# Antibody substitutions against a Microbacterium heavy-metal-associated domain

An arginine projects from a glutamate-rich helix in the target, a heavy-metal-associated domain-containing protein from Microbacterium. The binder is an antibody Fv, numbered sequentially along each chain. All structures are computed rather than measured, and every verdict on binding comes from a predicted score for the interface.

Target: MSQFTFEVTGMTCEHCEHAVGSELSRLPGVQNVAADAATGRVSVTHDLPVDRSSWEAAVSEAGYKVGSWPVSHDA

Starting design: VH: EVQLQQPGPVLVKPGASVRMSCKASGYTFTSYYFNWVKQSHGKSLEWIGIISPKLGLAKYNQKFKGKATLTVDTSSSTAYMELNSLTSEDSAVYYCTREPSRRETGPYIDYWGQGTSVTVSS VL: DVVLTQTPLSLPVNIGDQASISCKSTKSLLYSKSISYLDWYLQKPGQSPQLLIYLASNRYSGVPDRFSGSGSGTDFTLKISRVEAEDLGVYYCFQSLINFTFGSGTKLEIK

In silico complex, binder last:
């Protein structure tokens, strides 16, 4: 069980946090999502490898955009 | 008018597989998630899993992992569930549902099919 | 795992009575601050479930205003201000925050 944090732009309210959290939570391997509009940071607890394309698609479906991925060899 | 059309009752033998359909109409198929729900006779509802027709990705209740397989066919606007290795405990009504992918409103199941009754008997 | 416990399991009423159904969760259903991932469904006899209330307190389109939902976190209530015959059936709460689960059900029936 790993945690991965990345940036999402455009979240301005609790409803925005909820929308992003909901879409990511429907993806396989996602166990928990903490979205924080004040910082623009989204933390995902997961038990499958990070999947940039599906996670970006989920954020886009919620109506927002991934801003930056952390600088790691998995990102 | 939104419709989730499910087939009528099916009788199957133990050990067999059954694949049931859920044909959607009256809305944009890829804008909604599909959930599948089991209701055993005289028992409450159990969530089986969810599938994103846009991404083709499914997430399962751990109880049903290995038992149920969820797929979609976007060209026919149809969601499918296959149940394998059937036993009498799989006898139930199976509902397909839709769940909007809506910004700022959050998830909820807003429409249910009429259900497919599956009876597993020798 | 989240367990949703409904009370009562059976609620006999007369038409015109007020009815109140409780749903309690073993874990908080708050996402962050104020939004709780708790919905209410009604299954009338011989029918599939239908959505009444989503996100604890929002009435779904077409649901009469005699239905109201309240609560946050772990404790939720569905109220019917004046029960009508069409309201009879089994009421379920549902959570979509953690591993999606339904409550045990509350049967609303005539005394």
């Amino acid at each position: 069980m790993s945690q991965f944090t990345f940036e999402v732009t455009g979240m301005t309210c609790e409803h925005c946090e909820h929308a992003v959290g909901s879409e990511l939570s429907r993806l396989p391997g996602v166990q928990n999502v903490a979205a924080d509009a004040a910082t623009g940071r989204v933390s995902v607890t997961h038990d499958l490898p990070v999947d940039r394309s599906s996670w970006e698609a989920a954020v886009s479906e919620a109506g927002y955009k991934v801003g930056s991925w952390p600088v790691s060899h998995d990102a | 008018e939104v419709q989730l059309q499910q087939p009528g009752p099916v009788l199957v033998k133990p050990g067999a597989s059954v694949r049931m359909s859920c044909k959607a109409s009256g809305y944009t198929f890829t804008s909604y998630y599909f959930n599948w729900v089991k209701q055993s006779h005289g028992k409450s509802l159990e969530w089986i899993g969810i599938i994103s027709p846009k991404l083709g990705l499914a997430k399962y209740n751990q109880k049903f992992k290995g038992k149920a397989t969820l797929t979609v066919d976007t060209s026919s606007s149809t969601a499918y569930m296959e149940l394998n290795s059937l036993t009498s405990e799989d006898s139930a009504v199976y509902y397909c549902t839709r769940e909007p992918s809506r910004r700022e409103t959050g998830p909820y199941i807003d429409y249910w099919g009429q259900g497919t009754s599956v009876t597993v008997s020798s | 795992d989240v367990v949703l416990t409904q009370t009562p399991l059976s609620l006999p009423v007369n038409i015109g009575d007020q009815a109140s159904i409780s749903c309690k969760s073993t874990k908080s259903l708050l996402y962050s601050k104020s939004i709780s991932y708790l919905d209410w469904y009604l299954q009338k006899p011989g029918q599939s479930p239908q959505l009444l209330i989503y996100l604890a307190s929002n009435r779904y389109s077409g649901v009469p205003d005699r239905f109201s939902g309240s609560g946050s976190g772990t404790d939720f209530t569905l109220k019917i201000s004046r029960v009508e015959a069409e309201d009879l059936g089994v009421y379920y709460c549902f959570q979509s925050l953690i591993n999606f689960t339904f409550g045990s059900g509350t049967k609303l029936e005539i005394k």

That arginine, target Arg26, initially contacts heavy Tyr33, Ile50 and Glu99, while light CDR-L1 lies along target Glu14, Glu17 and His18. Binder residues are labelled heavy or light throughout.

## Heavy proline 107 to asparagine

Changing heavy proline 107 to asparagine, in CDR-H3, is predicted to improve binding. Proline packs on target Ser22, whereas asparagine hydrogen-bonds to Glu23 and packs on Arg26. Its amide offers a donor that proline lacks, which plausibly suits this acidic helix. The variant becomes the current lead.

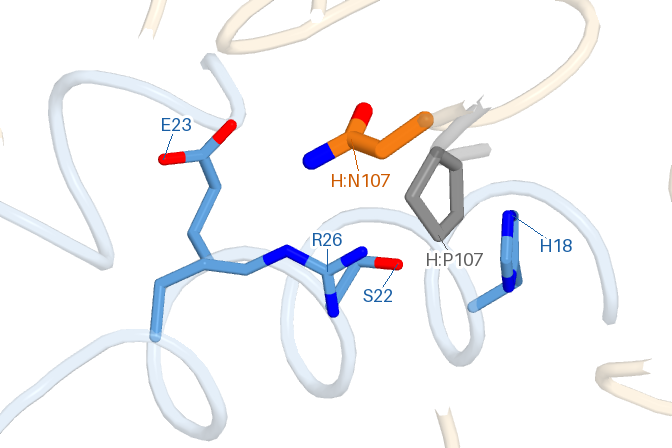
Heavy proline 107 (gray) to asparagine (orange), with target His18, Ser22, Glu23 and Arg26 (blue). In every panel, a dashed line is a polar contact in that particular model; only those that persist from model to model count as bonds in the text.

## Light tyrosine 37 to methionine

Light tyrosine 37 to methionine, in CDR-L1, leaves predicted binding about the same. Methionine gives up the hydrogen bond to target His18 but still packs on it, suggesting that the bond is dispensable. The current lead stands.

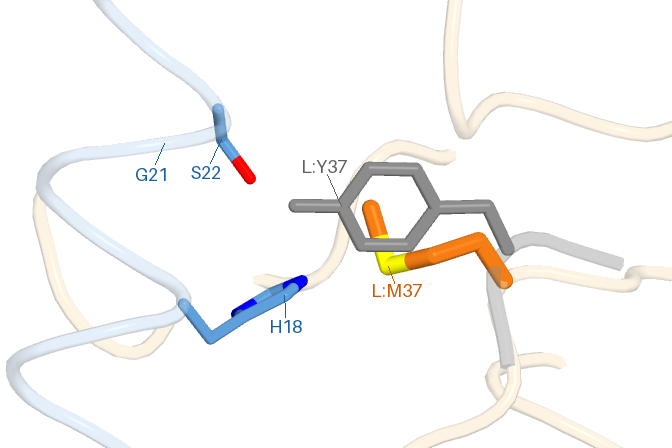
Light tyrosine 37 to methionine, with target His18, Gly21 and Ser22.

## Heavy leucine 55 to arginine and serine 101 to asparagine

With heavy leucine 55 to arginine and heavy serine 101 to asparagine, predicted binding is weaker. In CDR-H2, leucine packs on target Ala57, while arginine only grazes that area. In CDR-H3, asparagine stays against target Glu61 but loses serine's hydrogen bond. Either loss could matter, and neither substitution is kept.

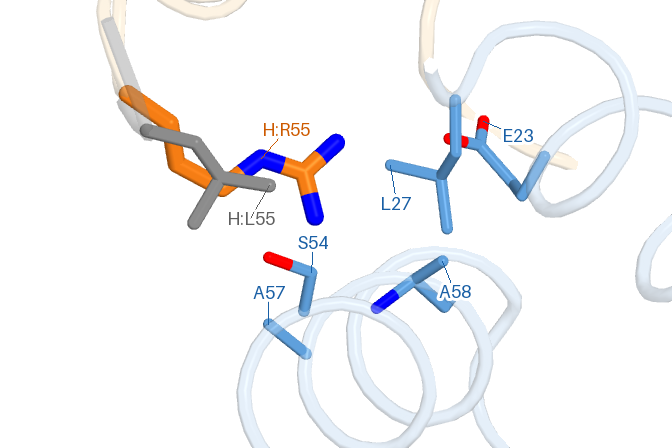
Heavy leucine 55 to arginine, with target Glu23, Leu27, Ser54, Ala57 and Ala58.

## Heavy glutamate 99 to lysine

Heavy glutamate 99 to lysine, in CDR-H3, is far inferior by the score and is rejected. Glutamate forms a salt bridge with target Arg26. Lysine would probably set two positive charges together, although the modelled complex is too uncertain to show its contacts.

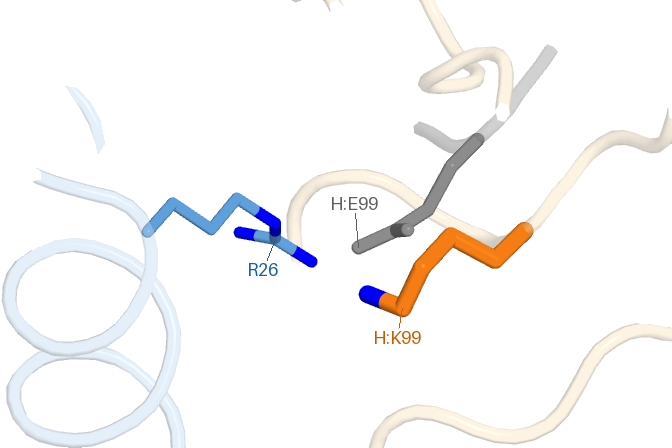
Heavy glutamate 99 to lysine, with target Arg26.

## Heavy glutamate 99 to phenylalanine

Replacing heavy glutamate 99 with phenylalanine is predicted to impair binding. The ring packs on target Arg26 but cannot form the salt bridge, and light Leu55 loses contact with target His18. Packing appears to be a poor replacement for charge pairing, so glutamate stays.

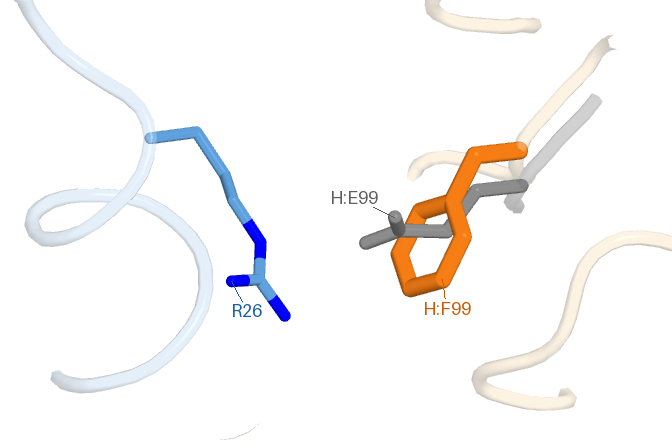
Heavy glutamate 99 to phenylalanine, with target Arg26.

## Light tyrosine 31 to valine and tyrosine 37 to methionine

Combining light tyrosine 31 to valine with light tyrosine 37 to methionine gives stronger predicted binding. Light Tyr31 packs on target Glu17 and His18 and hydrogen-bonds to the backbone of Glu17 and Ala35. Valine instead packs on Gly21 and forms a backbone-to-backbone hydrogen bond with Ala35, on a target strand. Methionine covers target His18 and Ser22, while light residues 33 to 35 lose their backbone bonds to target Glu14.

Since methionine alone makes little difference, the gain seems to need valine, whose smaller size may let the loop settle against the strand. Both substitutions enter the current lead.

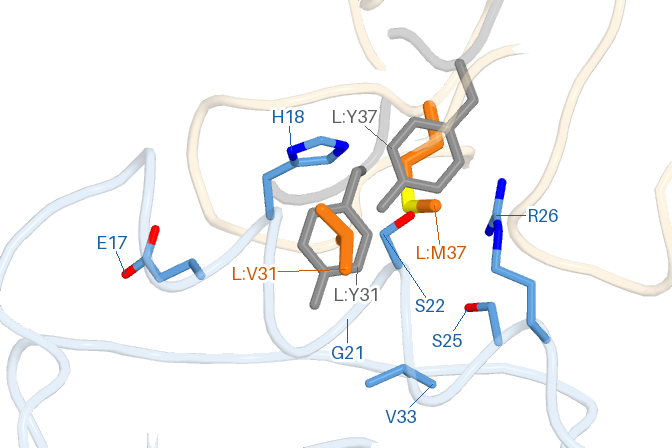
Light tyrosine 31 to valine and tyrosine 37 to methionine, with target residues including Glu17, His18, Gly21 and Ser22.

## Heavy glutamate 99 to glutamine and light serine 32 to asparagine

Heavy glutamate 99 to glutamine, together with light serine 32 to asparagine, makes predicted binding much weaker. Glutamine preserves the shape but not the charge, and merely packs on target Arg26. Asparagine rests on target Glu14 and Glu17 without serine's hydrogen bond to Glu17, and light Val31 loses its backbone bond. The result fits a need for the salt bridge, though the two effects cannot be separated. Both are discarded.

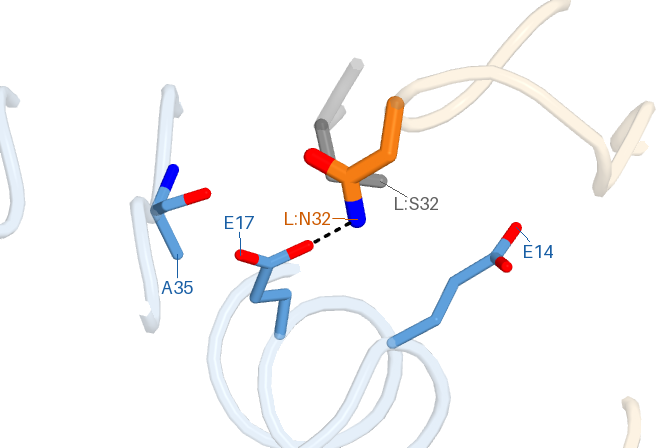
Light serine 32 to asparagine, with target Glu14, Glu17 and Ala35.

## Light serine 34 to arginine

Light serine 34 to arginine, in CDR-L1, is roughly level by the score. A hydrogen bond to target Glu14 becomes a salt bridge, whose benefit may be offset by the cost of desolvating and ordering a long, charged side chain. Serine remains.

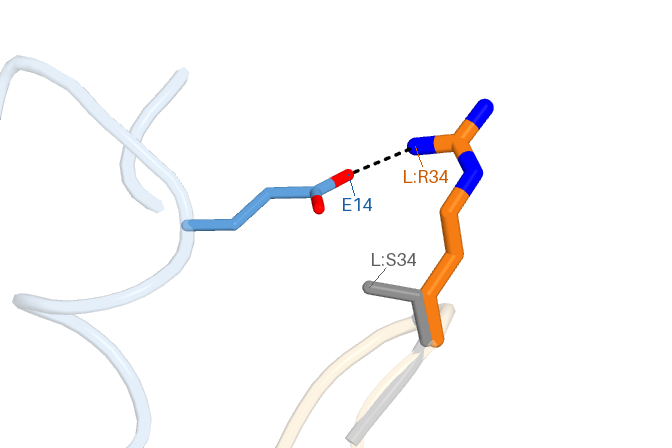
Light serine 34 to arginine, with target Glu14.

## Heavy serine 101 to asparagine

On its own, heavy serine 101 to asparagine has little effect on predicted binding and is not adopted. Here both residues hydrogen-bond to and pack on target Glu61. This casts suspicion on heavy Arg55 in the earlier pair, although that trial uses a different lead and loses this bond.

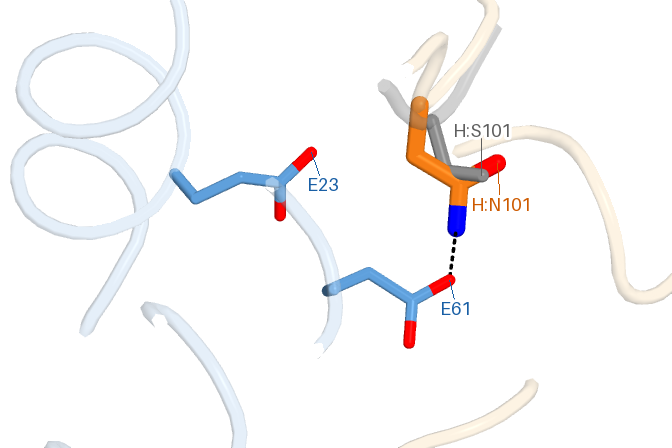
Heavy serine 101 to asparagine, with target Glu23 and Glu61.

## Heavy isoleucine 50 to phenylalanine

Heavy isoleucine 50 to phenylalanine, in CDR-H2, is predicted to impair binding severely. Both residues pack on target Arg26, but heavy Lys59 loses contact with target Pro28. The ring may crowd the space around the arginine, though the contacts do not explain so large a loss. Isoleucine is retained.

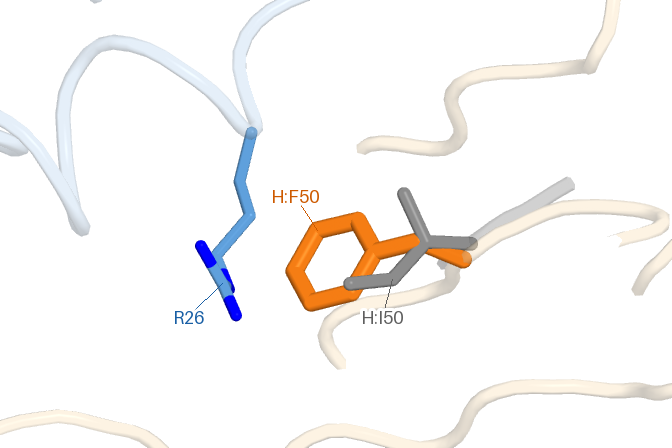
Heavy isoleucine 50 to phenylalanine, with target Arg26.

## Heavy arginine 102 to aspartate and light leucine 97 to tyrosine

Pairing heavy arginine 102 to aspartate with light leucine 97 to tyrosine is inferior by the score. In CDR-H3, arginine packs on target Ala19, Glu23 and Ala62, whereas aspartate makes only faint contact with Glu23 and Glu61, which probably repel it. In CDR-L3, tyrosine keeps leucine's packing on target Asn32 and adds hydrogen bonds to it and to the Val33 backbone. Light Val31, however, loses its bond to target Ala35. The pair is dropped.

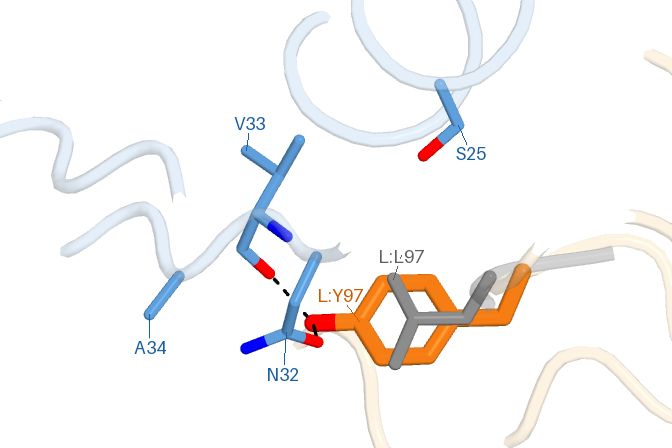
Light leucine 97 to tyrosine, with target Ser25, Asn32, Val33 and Ala34.

## Heavy tyrosine 33 to arginine

Predicted binding is essentially unchanged by heavy tyrosine 33 to arginine, in CDR-H1. The hydrogen bond to target Glu23 becomes a salt bridge, but the new positive charge also lies against target Arg26. Attraction and repulsion may cancel, and the current lead keeps tyrosine.

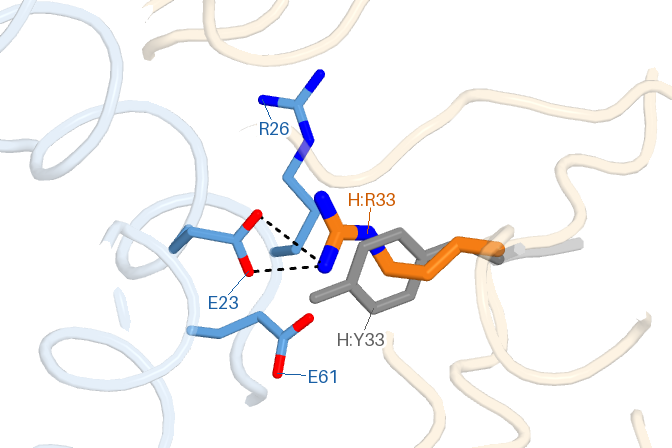
Heavy tyrosine 33 to arginine, with target Glu23, Arg26 and Glu61.

## Heavy aspartate 110 to glutamate

Heavy aspartate 110 to glutamate, in CDR-H3, is superior by the score and joins the current lead. Neither residue contacts the target consistently. Heavy Arg103 gains packing on target Ala62, but this also occurs in neutral and unfavorable trials. The contacts leave the gain unexplained, although an indirect effect on loop shape is possible.

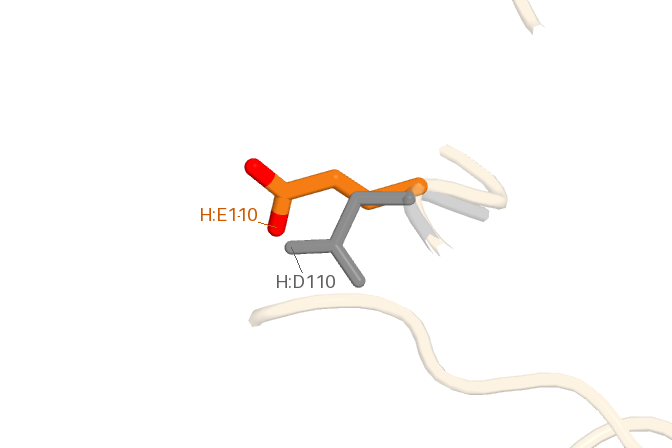
Heavy aspartate 110 to glutamate, with no target residue near enough to show.

## Light valine 31 to alanine and leucine 55 to glutamate

Light valine 31 to alanine plus light leucine 55 to glutamate yields weaker predicted binding. Alanine packs on target His18 but lacks valine's backbone bond to Ala35. In CDR-L2, glutamate scarcely reaches His18, on which leucine packs. Heavy Ser101 and Asn107 also lose hydrogen bonds to target Glu61 and Glu23, respectively. Neither substitution can be singled out, and neither is carried forward.

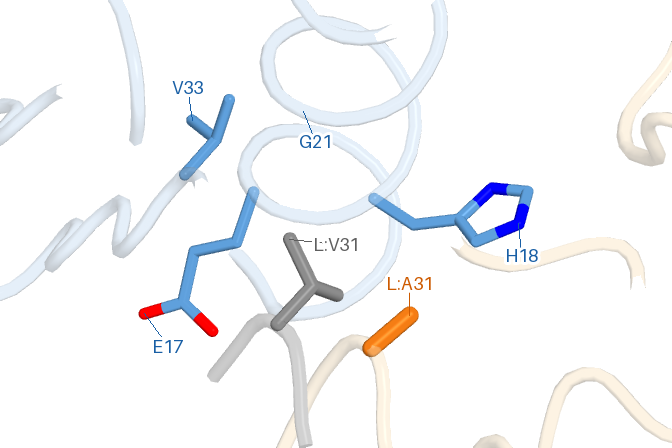
Light valine 31 to alanine, with target Glu17, His18, Gly21 and Val33.

## Light leucine 97 to tyrosine

Alone, light leucine 97 to tyrosine is predicted to impair binding greatly and is rejected. Leucine's packing on target Asn32 and Val33 gives way to a hydrogen bond with Asn32, and heavy Leu57 and Ser101 lose target contacts. New salt bridges from heavy Arg102 to target Glu23 and Glu61 do not compensate. Both trials with this tyrosine fare poorly, suggesting that its bulk disturbs the fit against the strand.

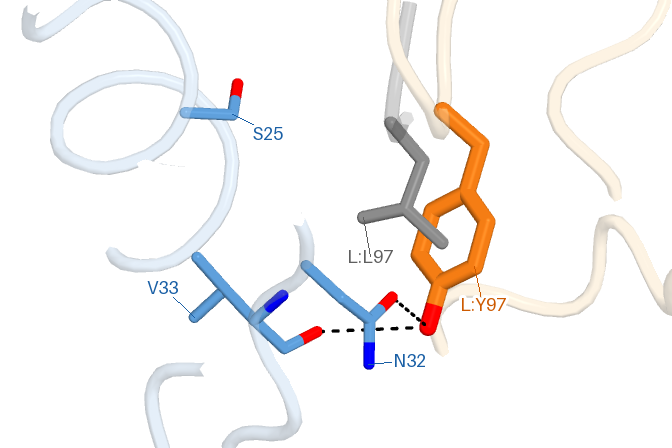
Light leucine 97 to tyrosine, with target Ser25, Asn32 and Val33.

## The resulting design

The best design carries heavy Asn107 and Glu110 with light Val31 and Met37. Its predicted binding is much stronger than that of the starting design, and its interface is modelled with confidence.

Final design: VH: EVQLQQPGPVLVKPGASVRMSCKASGYTFTSYYFNWVKQSHGKSLEWIGIISPKLGLAKYNQKFKGKATLTVDTSSSTAYMELNSLTSEDSAVYYCTREPSRRETGNYIEYWGQGTSVTVSS VL: DVVLTQTPLSLPVNIGDQASISCKSTKSLLVSKSISMLDWYLQKPGQSPQLLIYLASNRYSGVPDRFSGSGSGTDFTLKISRVEAEDLGVYYCFQSLINFTFGSGTKLEIK

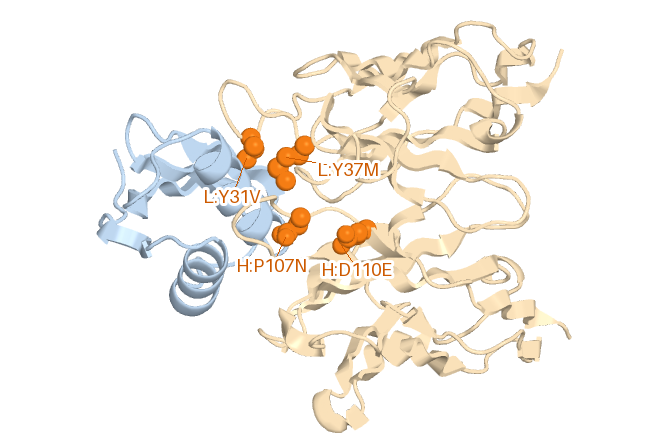
The final complex, with the target pale blue, the binder pale orange and the substituted side chains as orange spheres.

## What the predictions favor

The predictions favor surrounding target Arg26 with a negative charge at heavy 99, a compact aliphatic side chain at heavy 50 and an asparagine at heavy 107 that also hydrogen-bonds to target Ser22 and Glu23. Target Glu61 accepts serine or asparagine at heavy 101. Glutamate is preferred to aspartate at heavy 110, for unclear reasons.

On the light chain, the predictions favor moderately sized hydrophobic residues: Val31 with its backbone bonded to target Ala35, accompanied by Met37 and Leu55 on target His18, and Leu97 on target Asn32 and Val33.

They argue against removing or reversing the charge at heavy 99, and against aromatic rings in place of heavy Ile50 or light Leu97. Despite the target's acidity, arginines introduced to face its glutamates bring no predicted gain.